The target is a PRC-barrel domain containing protein from Streptomyces. Its site comprises several β-strands and adjoining loops, offering both hydrophobic side chains and exposed backbone.

Target sequence: MTYRAGVWVFDRASGRVGKVLRDGEGPDRVLIMSASGIAWQAEAVGLRLATPAERASADDGRVEG

Starting nanobody (VHH): QVQLQESGGGLVQAGGSLRLSCAASGRTSSIYNMGWFRQAPGKEREFVATVLLSDGLTVYADFVKGRFTLSRDNAKNMVYLQMNSLKPEDTAVYYCGASKFSDIVTRERYYDYWGQGTQVTVSS

Co-folded model of the target and the binder:
């Protein structure tokens, strides 16, 4: 299933939260980018919408050492 | 150590095209991202486009809007930025960068190696 660009998702496989950029390479893949500027490809079946709490934590924007 | 060398910059009229090249040499097996940033006078270096060397996955900055295409030649350790429909706002020094991160990275702070830059000037 395709997620719209701009939607925040949680990727179960990697445990990461990010915003959908576009469809990924190949069927059922999605390209996601974190608030920190890291992007990765995920299987659509493993995604769900991020919760308000998860999105709020991702929008903090701080890079912790 | 990795060395990066840009080429292909120049002066072009608005609406025109340029093709930038970046050659990587040295310990190139240690890098996973190669990409382009640009810097106009008085501004911070901003992300343009990058490619993950393992699978060719590419990410572009929003302002690109399909006007630029990033490609690579694996055998030559080269990446190319084909820039079409150039605008005066694209005027900047373009820098090739390379990163050891194994995921796509779009921020300057993630890049470990840089070229000297190539000037692109777009006249109206």
């Amino acid at each position: 299933m395709t997620y719209r660009a701009g939607v925040w998702v949680f990727d179960r496989a990697s445990g990461r939260v990010g915003k959908v950029l576009r469809d990924g390479e190949g069927p059922d893949r999605v390209l996601i980018m974190s608030a920190s500027g890291i992007a990765w490809q995920a299987e659509a079946v493993g995604l769900r919408l991020a919760t308000p709490a998860e999105r709020a934590s991702a929008d903090d924007g701080r890079v912790e050492g | 150590q990795v060395q990066l060398q840009e080429s292909g910059g120049g002066l072009v009229q608005a609406g025109g095209s340029l093709r930038l090249s970046c050659a990587a040499s040295g310990r190139t097996s240690s890098i996973y991202n190669m990409g382009w940033f640009r810097q106009a006078p008085g501004k911070e270096r901003e992300f343009v486009a990058t490619v993950l060397l393992s699978d060719g996955l590419t990410v572009y900055a929003d302002f690109v809007k399909g006007r630029f295409t990033l490609s690579r030649d694996n055998a030559k350790n080269m990446v190319y930025l084909q820039m079409n429909s150039l605008k005066p706002e694209d005027t900047a020094v373009y820098y090739c960068g390379a990163s050891k991160f194994s995921d796509i990275v779009t921020r300057e702070r993630y890049y470990d190696y840089w070229g000297q830059g190539t000037q692109v000037t777009v006249s109206s």

Numbering runs sequentially along each chain, not by an antibody scheme. All structures and binding outcomes here were computed rather than measured.

At the start, the nanobody's CDR3 followed target residues Ala35 to Ala39. Its Ile104 and Thr106 paired backbone to backbone with that stretch, Arg107, Arg109 and Tyr110 added hydrogen bonds, and Asp103 formed a salt bridge with target Arg16. From CDR2, Leu57 lay against target Leu31 and Gln41, and the Thr58 backbone hydrogen-bonded to target Arg22.

## Variant 1: Y110R

For the Y110R variant, predicted affinity declined. In CDR3, Tyr110 had hydrogen-bonded to the backbone of target Ser36 and rested against target Ile38. With arginine, the complex could not be modelled reliably, suggesting that the ring suited this hydrophobic neighbor better than a charge did.

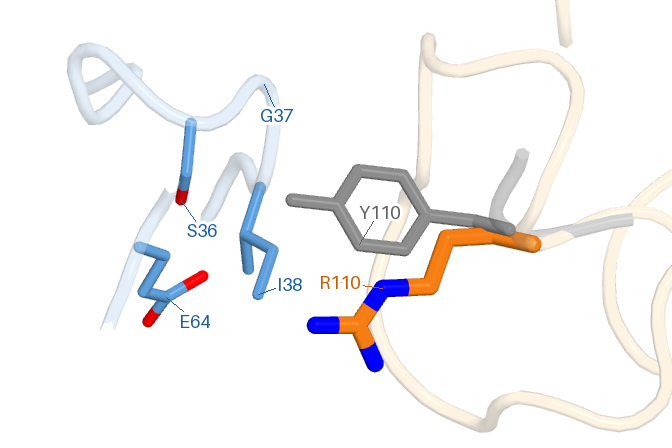
Y110R, with the old side chain gray, the new one orange, and target Ser36, Gly37, Ile38 and Glu64 blue. The close-ups each come from a single predicted structure, whose polar contacts are dashed; the description keeps to bonds found in a majority of the models.

## Variant 2: Y110K

The effect of Y110K on predicted binding was strongly detrimental. Again, no dependable pose emerged. A flexible, charged lysine was probably a poor substitute for a ring that covered target Ile38 while holding a hydroxyl near the backbone.

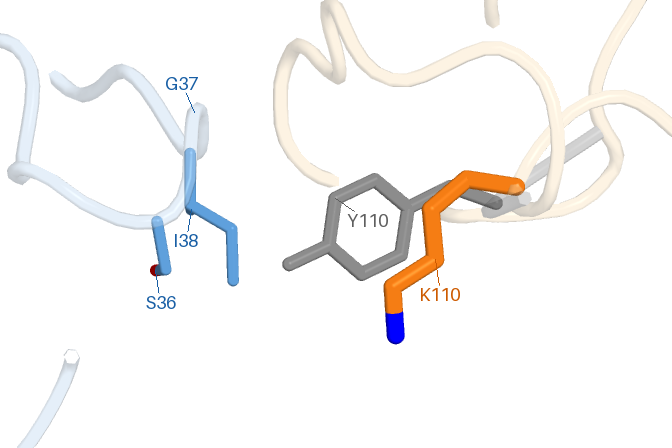
Y110K beside target Ser36, Gly37 and Ile38.

## Variant 3: L57I

After L57I, modelled affinity was higher, and this variant became the running best. The CDR2 isoleucine kept leucine's contacts with target Leu31 and Gln41 and also met target Glu25. Branching closer to the backbone may have improved the fit without sacrificing hydrophobic character.

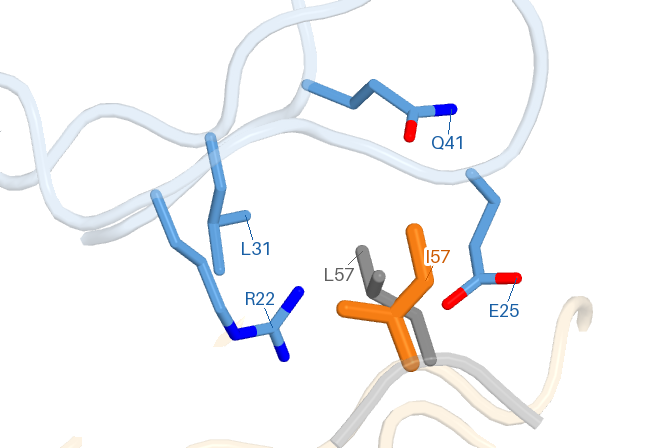
L57I among target Arg22, Glu25, Leu31 and Gln41.

## Variant 4: D103V, I104L, V105T

The variant combining D103V, I104L and V105T was predicted to bind far worse, and its placement was uncertain. In CDR3, Asp103 had paired with target Arg16, Ile104 had engaged target Ala39, and Val105 had only grazed the surface. Losing the salt bridge was a plausible cause, but no mutation was isolated.

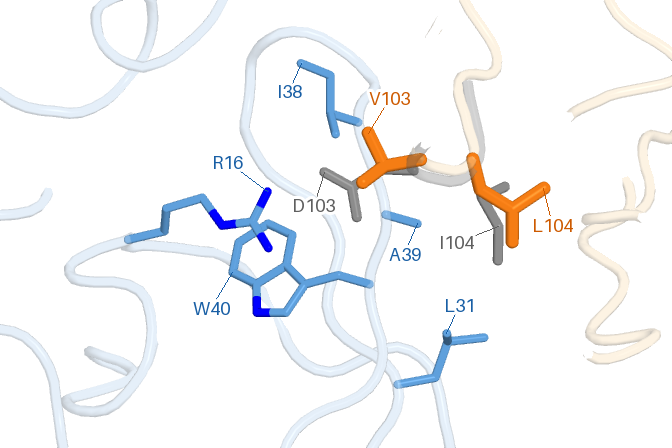
D103V and I104L laid onto the earlier design's pose, near target Arg16, Ile38 and Ala39.

## Variant 5: R107T

R107T brought a large loss in predicted binding. Arg107 had lain along target Ser36 and Gly37 and hydrogen-bonded to the Ala35 backbone. Threonine, apparently too short, merely brushed that loop, and binder Tyr110 also lost its hydrogen bond to target Ser36.

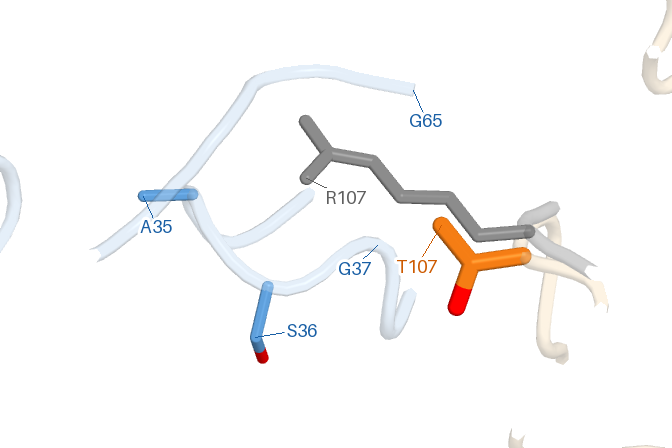
R107T beside target Ala35, Ser36 and Gly37.

## Variant 6: I57T, F101Y, Y110F

With I57T, F101Y and Y110F together, computed affinity declined. Thr57 still touched target Leu31 and hydrogen-bonded to target Gln41, but lost target Glu25. In CDR3, Tyr101 gave up the contact Phe101 had with target Ile38, while Phe110 stayed on Ile38 but lacked the hydroxyl for target Ser36. Any of these losses could have contributed.

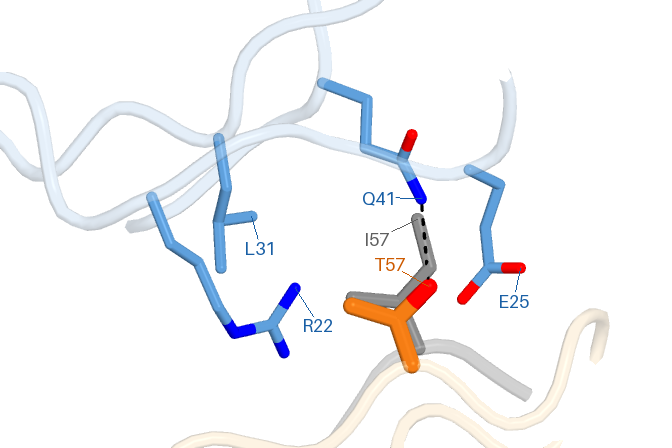
I57T among target Arg22, Glu25, Leu31 and Gln41.

## Variant 7: I57L, I104L, T106S

The joint effect of I57L, I104L and T106S on modelled binding was detrimental. All three positions kept their partners, with Leu57 now reaching target Glu25 too, so the contacts did not explain the result. Each mutation removed a β-branch, which may have loosened the local conformation.

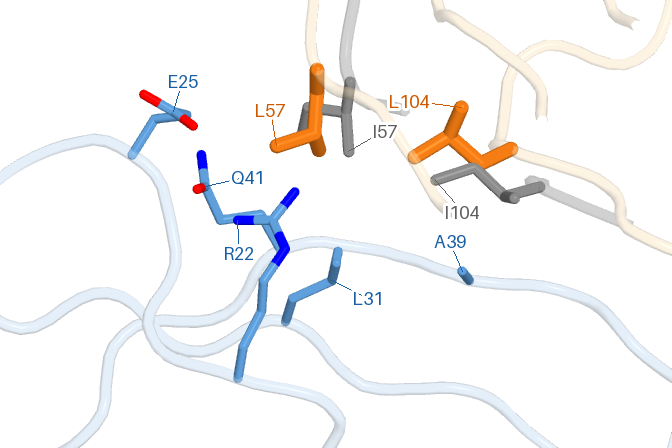
I57L and I104L with target Glu25, Leu31, Ala39 and Gln41.

## Variant 8: D103E

After D103E, predicted affinity was higher, and the mutation joined L57I in the running best. Like aspartate, glutamate formed a salt bridge with target Arg16 and leaned on target Ile38. With the partners unchanged, its extra methylene may simply have let the charges meet at a more comfortable angle.

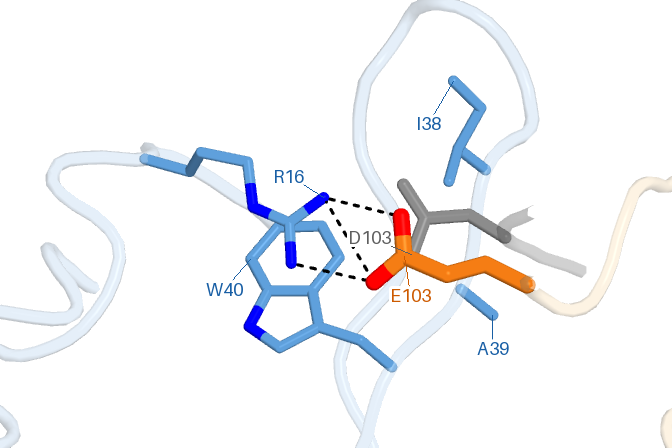
D103E with target Arg16, Ile38, Ala39 and Trp40.

## Variant 9: R109H

The R109H variant was predicted to bind about as well as the running best and was not kept. By this stage, Arg109 only skimmed target Ser36, Val63 and Glu64, and histidine made no lasting contact. This CDR3 position seemed to contribute little.

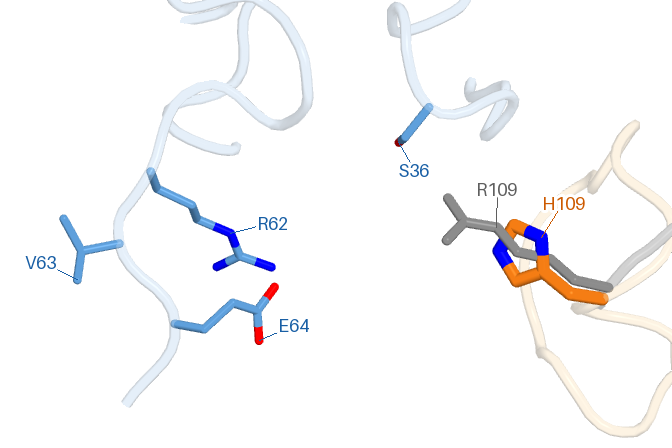
R109H near target Ser36, Arg62, Val63 and Glu64.

## Variant 10: T106S, R107L, R109H

Combining T106S, R107L and R109H led to a loss in computed binding. Ser106 kept both hydrogen bonds to target Gly37 but, lacking threonine's methyl, no longer met target Met33. Leu107 touched Gly37 alone, its side chain unable to hydrogen-bond to target Ala35, and His109 just grazed target Glu64. Since R109H alone had been neutral, the other two were likelier causes.

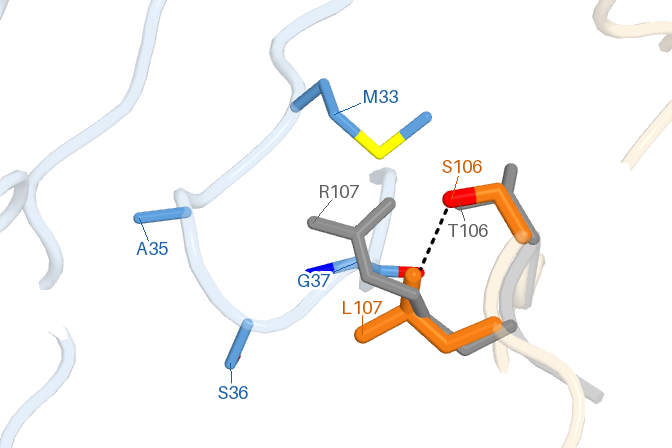
R107L and T106S with target Met33, Ala35, Ser36 and Gly37.

## Variant 11: F101E

For the F101E variant, predicted affinity held steady, and the running best was unchanged. Phe101 had rested on target Ile38, whereas glutamate found no stable partner. That contact appeared dispensable, perhaps because binder Glu103 and Tyr110 also covered Ile38.

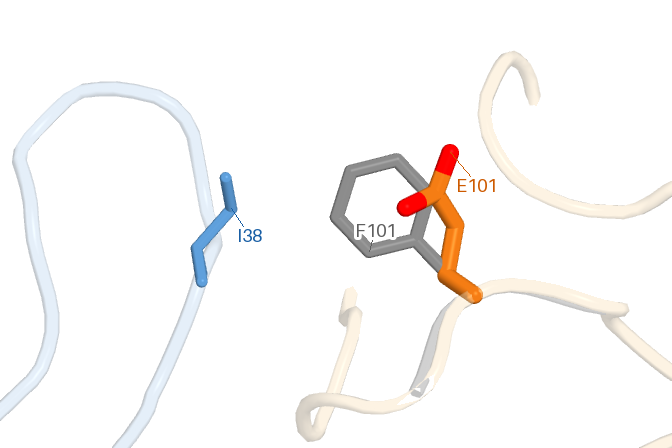
F101E beside target Ile38.

## Variant 12: R107S

R107S had a detrimental effect on modelled binding. Serine lost the hydrogen bond to target Ala35 and made only glancing contact with target Ser36 and Gly37. As with threonine, a short polar side chain seemed unable to replace arginine's reach.

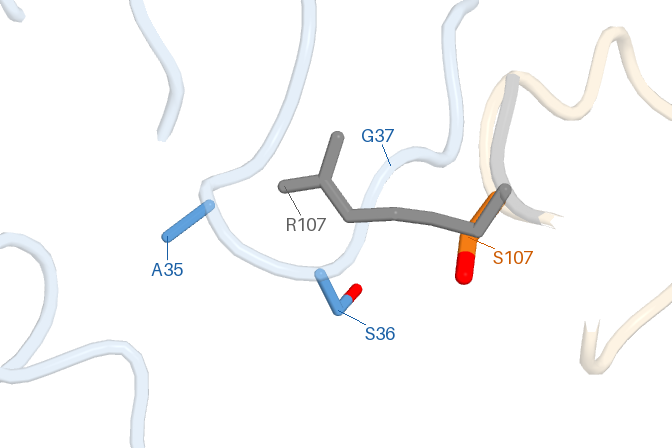
R107S beside target Ala35, Ser36 and Gly37.

## Variant 13: S102K, T106V, R109H

After S102K, T106V and R109H, computed affinity was higher, and all three CDR3 mutations entered the running best. Val106 gave up threonine's side-chain hydrogen bond to target Gly37 and packed against that residue instead, keeping the backbone pairing and the contact with target Met33. Position 102 had no consistent contact before or after, and His109 lost arginine's faint ones. A nonpolar group of threonine's shape may have suited the methionine surface, although valine's share could not be separated from the others'.

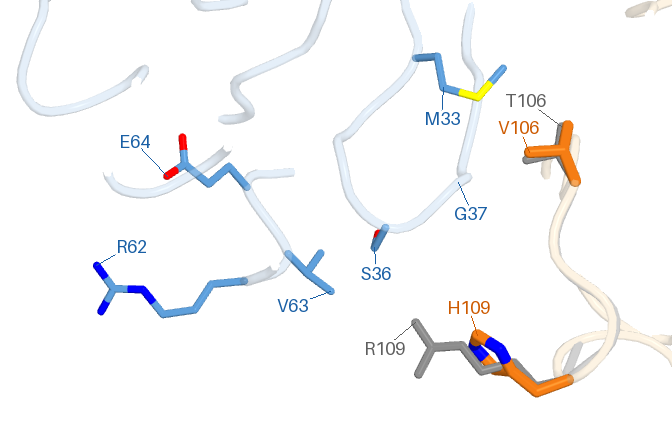
T106V and R109H with target Met33, Ser36, Gly37 and Glu64.

## Variant 14: R107K

The R107K variant was expected to bind about equally well, so arginine stayed. Lysine reproduced the hydrogen bond to target Ala35 and the packing along target Ser36 and Gly37, while binder Tyr110 gained a contact with Gly37. A long, positively charged donor seemed sufficient here.

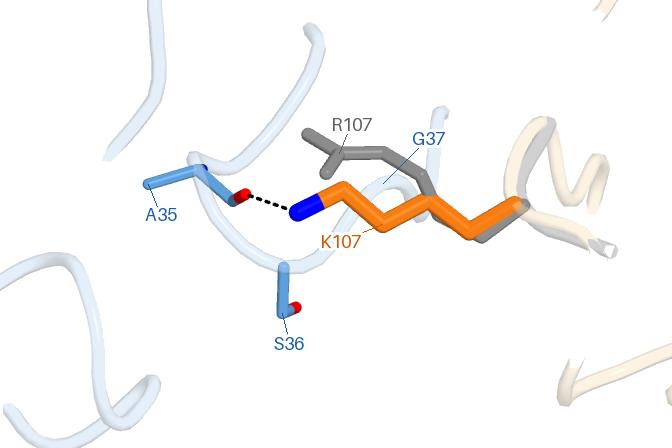
R107K beside target Ala35, Ser36 and Gly37.

## Variant 15: N33Q, I104L, V106I

Together, N33Q, I104L and V106I produced a loss in predicted binding. Binder position 33, in CDR1, had no persistent contact either way, and Leu104 and Ile106 retained their predecessors' interactions. Elsewhere, binder Ile57 lost target Leu31 and binder Phe101 lost target Ile38, suggesting that the altered shapes shifted how the nanobody sat.

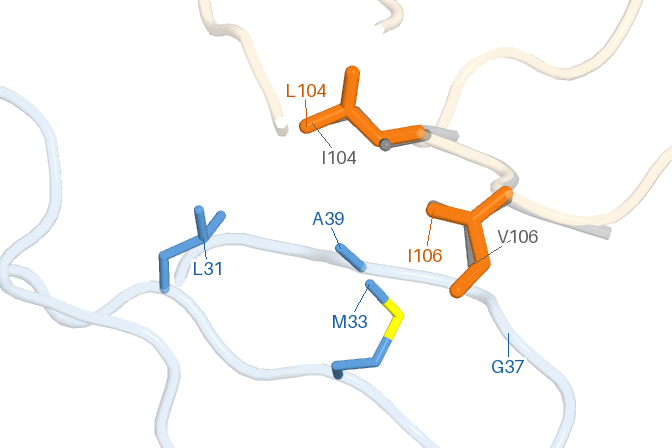
I104L and V106I with target Leu31, Met33, Gly37 and Ala39.

## Variant 16: I104F

For the I104F variant, predicted affinity fell sharply. Ile104 had both packed against target Ala39 and paired with its backbone, but phenylalanine yielded no trustworthy pose. The ring may have been too bulky for a place where the two main chains approached so closely.

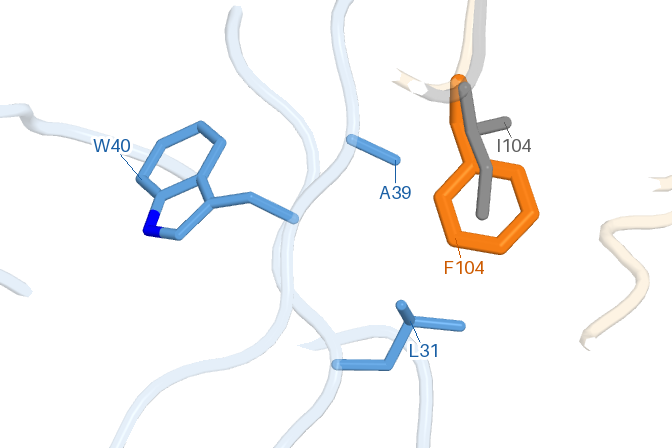
I104F near target Leu31, Ala39 and Trp40.

## The overall best

Variant 13 was the best design, carrying L57I, S102K, D103E, T106V and R109H. It was predicted to bind far better than the starting nanobody, with a confidently modelled interface.

Final sequence: QVQLQESGGGLVQAGGSLRLSCAASGRTSSIYNMGWFRQAPGKEREFVATVLLSDGITVYADFVKGRFTLSRDNAKNMVYLQMNSLKPEDTAVYYCGASKFKEIVVREHYYDYWGQGTQVTVSS

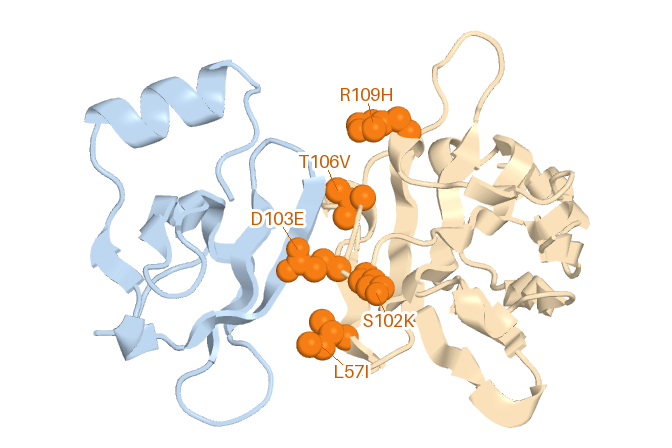
The final complex, with the target pale blue, the binder pale orange, and side chains differing from the start as orange spheres.

## What this target wants

The predictions favored a CDR3 whose backbone paired with target Gly37 and Ala39 through compact, β-branched residues, Val106 and Ile104. Around these, they favored an acid at 103 for target Arg16, preferably glutamate; arginine or lysine at 107 to reach the backbone of target Ala35; and tyrosine at 110 to engage both target Ser36 and Ile38. In CDR2, they preferred Ile57 against target Leu31, accompanied by the Thr58 backbone at target Arg22 and Val59 on target Leu21.

Binder positions 101 and 109 tolerated the single mutations tried. The predictions argued against a short side chain at 107, a positive charge at 110 and phenylalanine at 104. Every variant containing Leu104 or Ser106 also fared worse, as did the one lacking an acid at 103, although those mutations were never tried alone.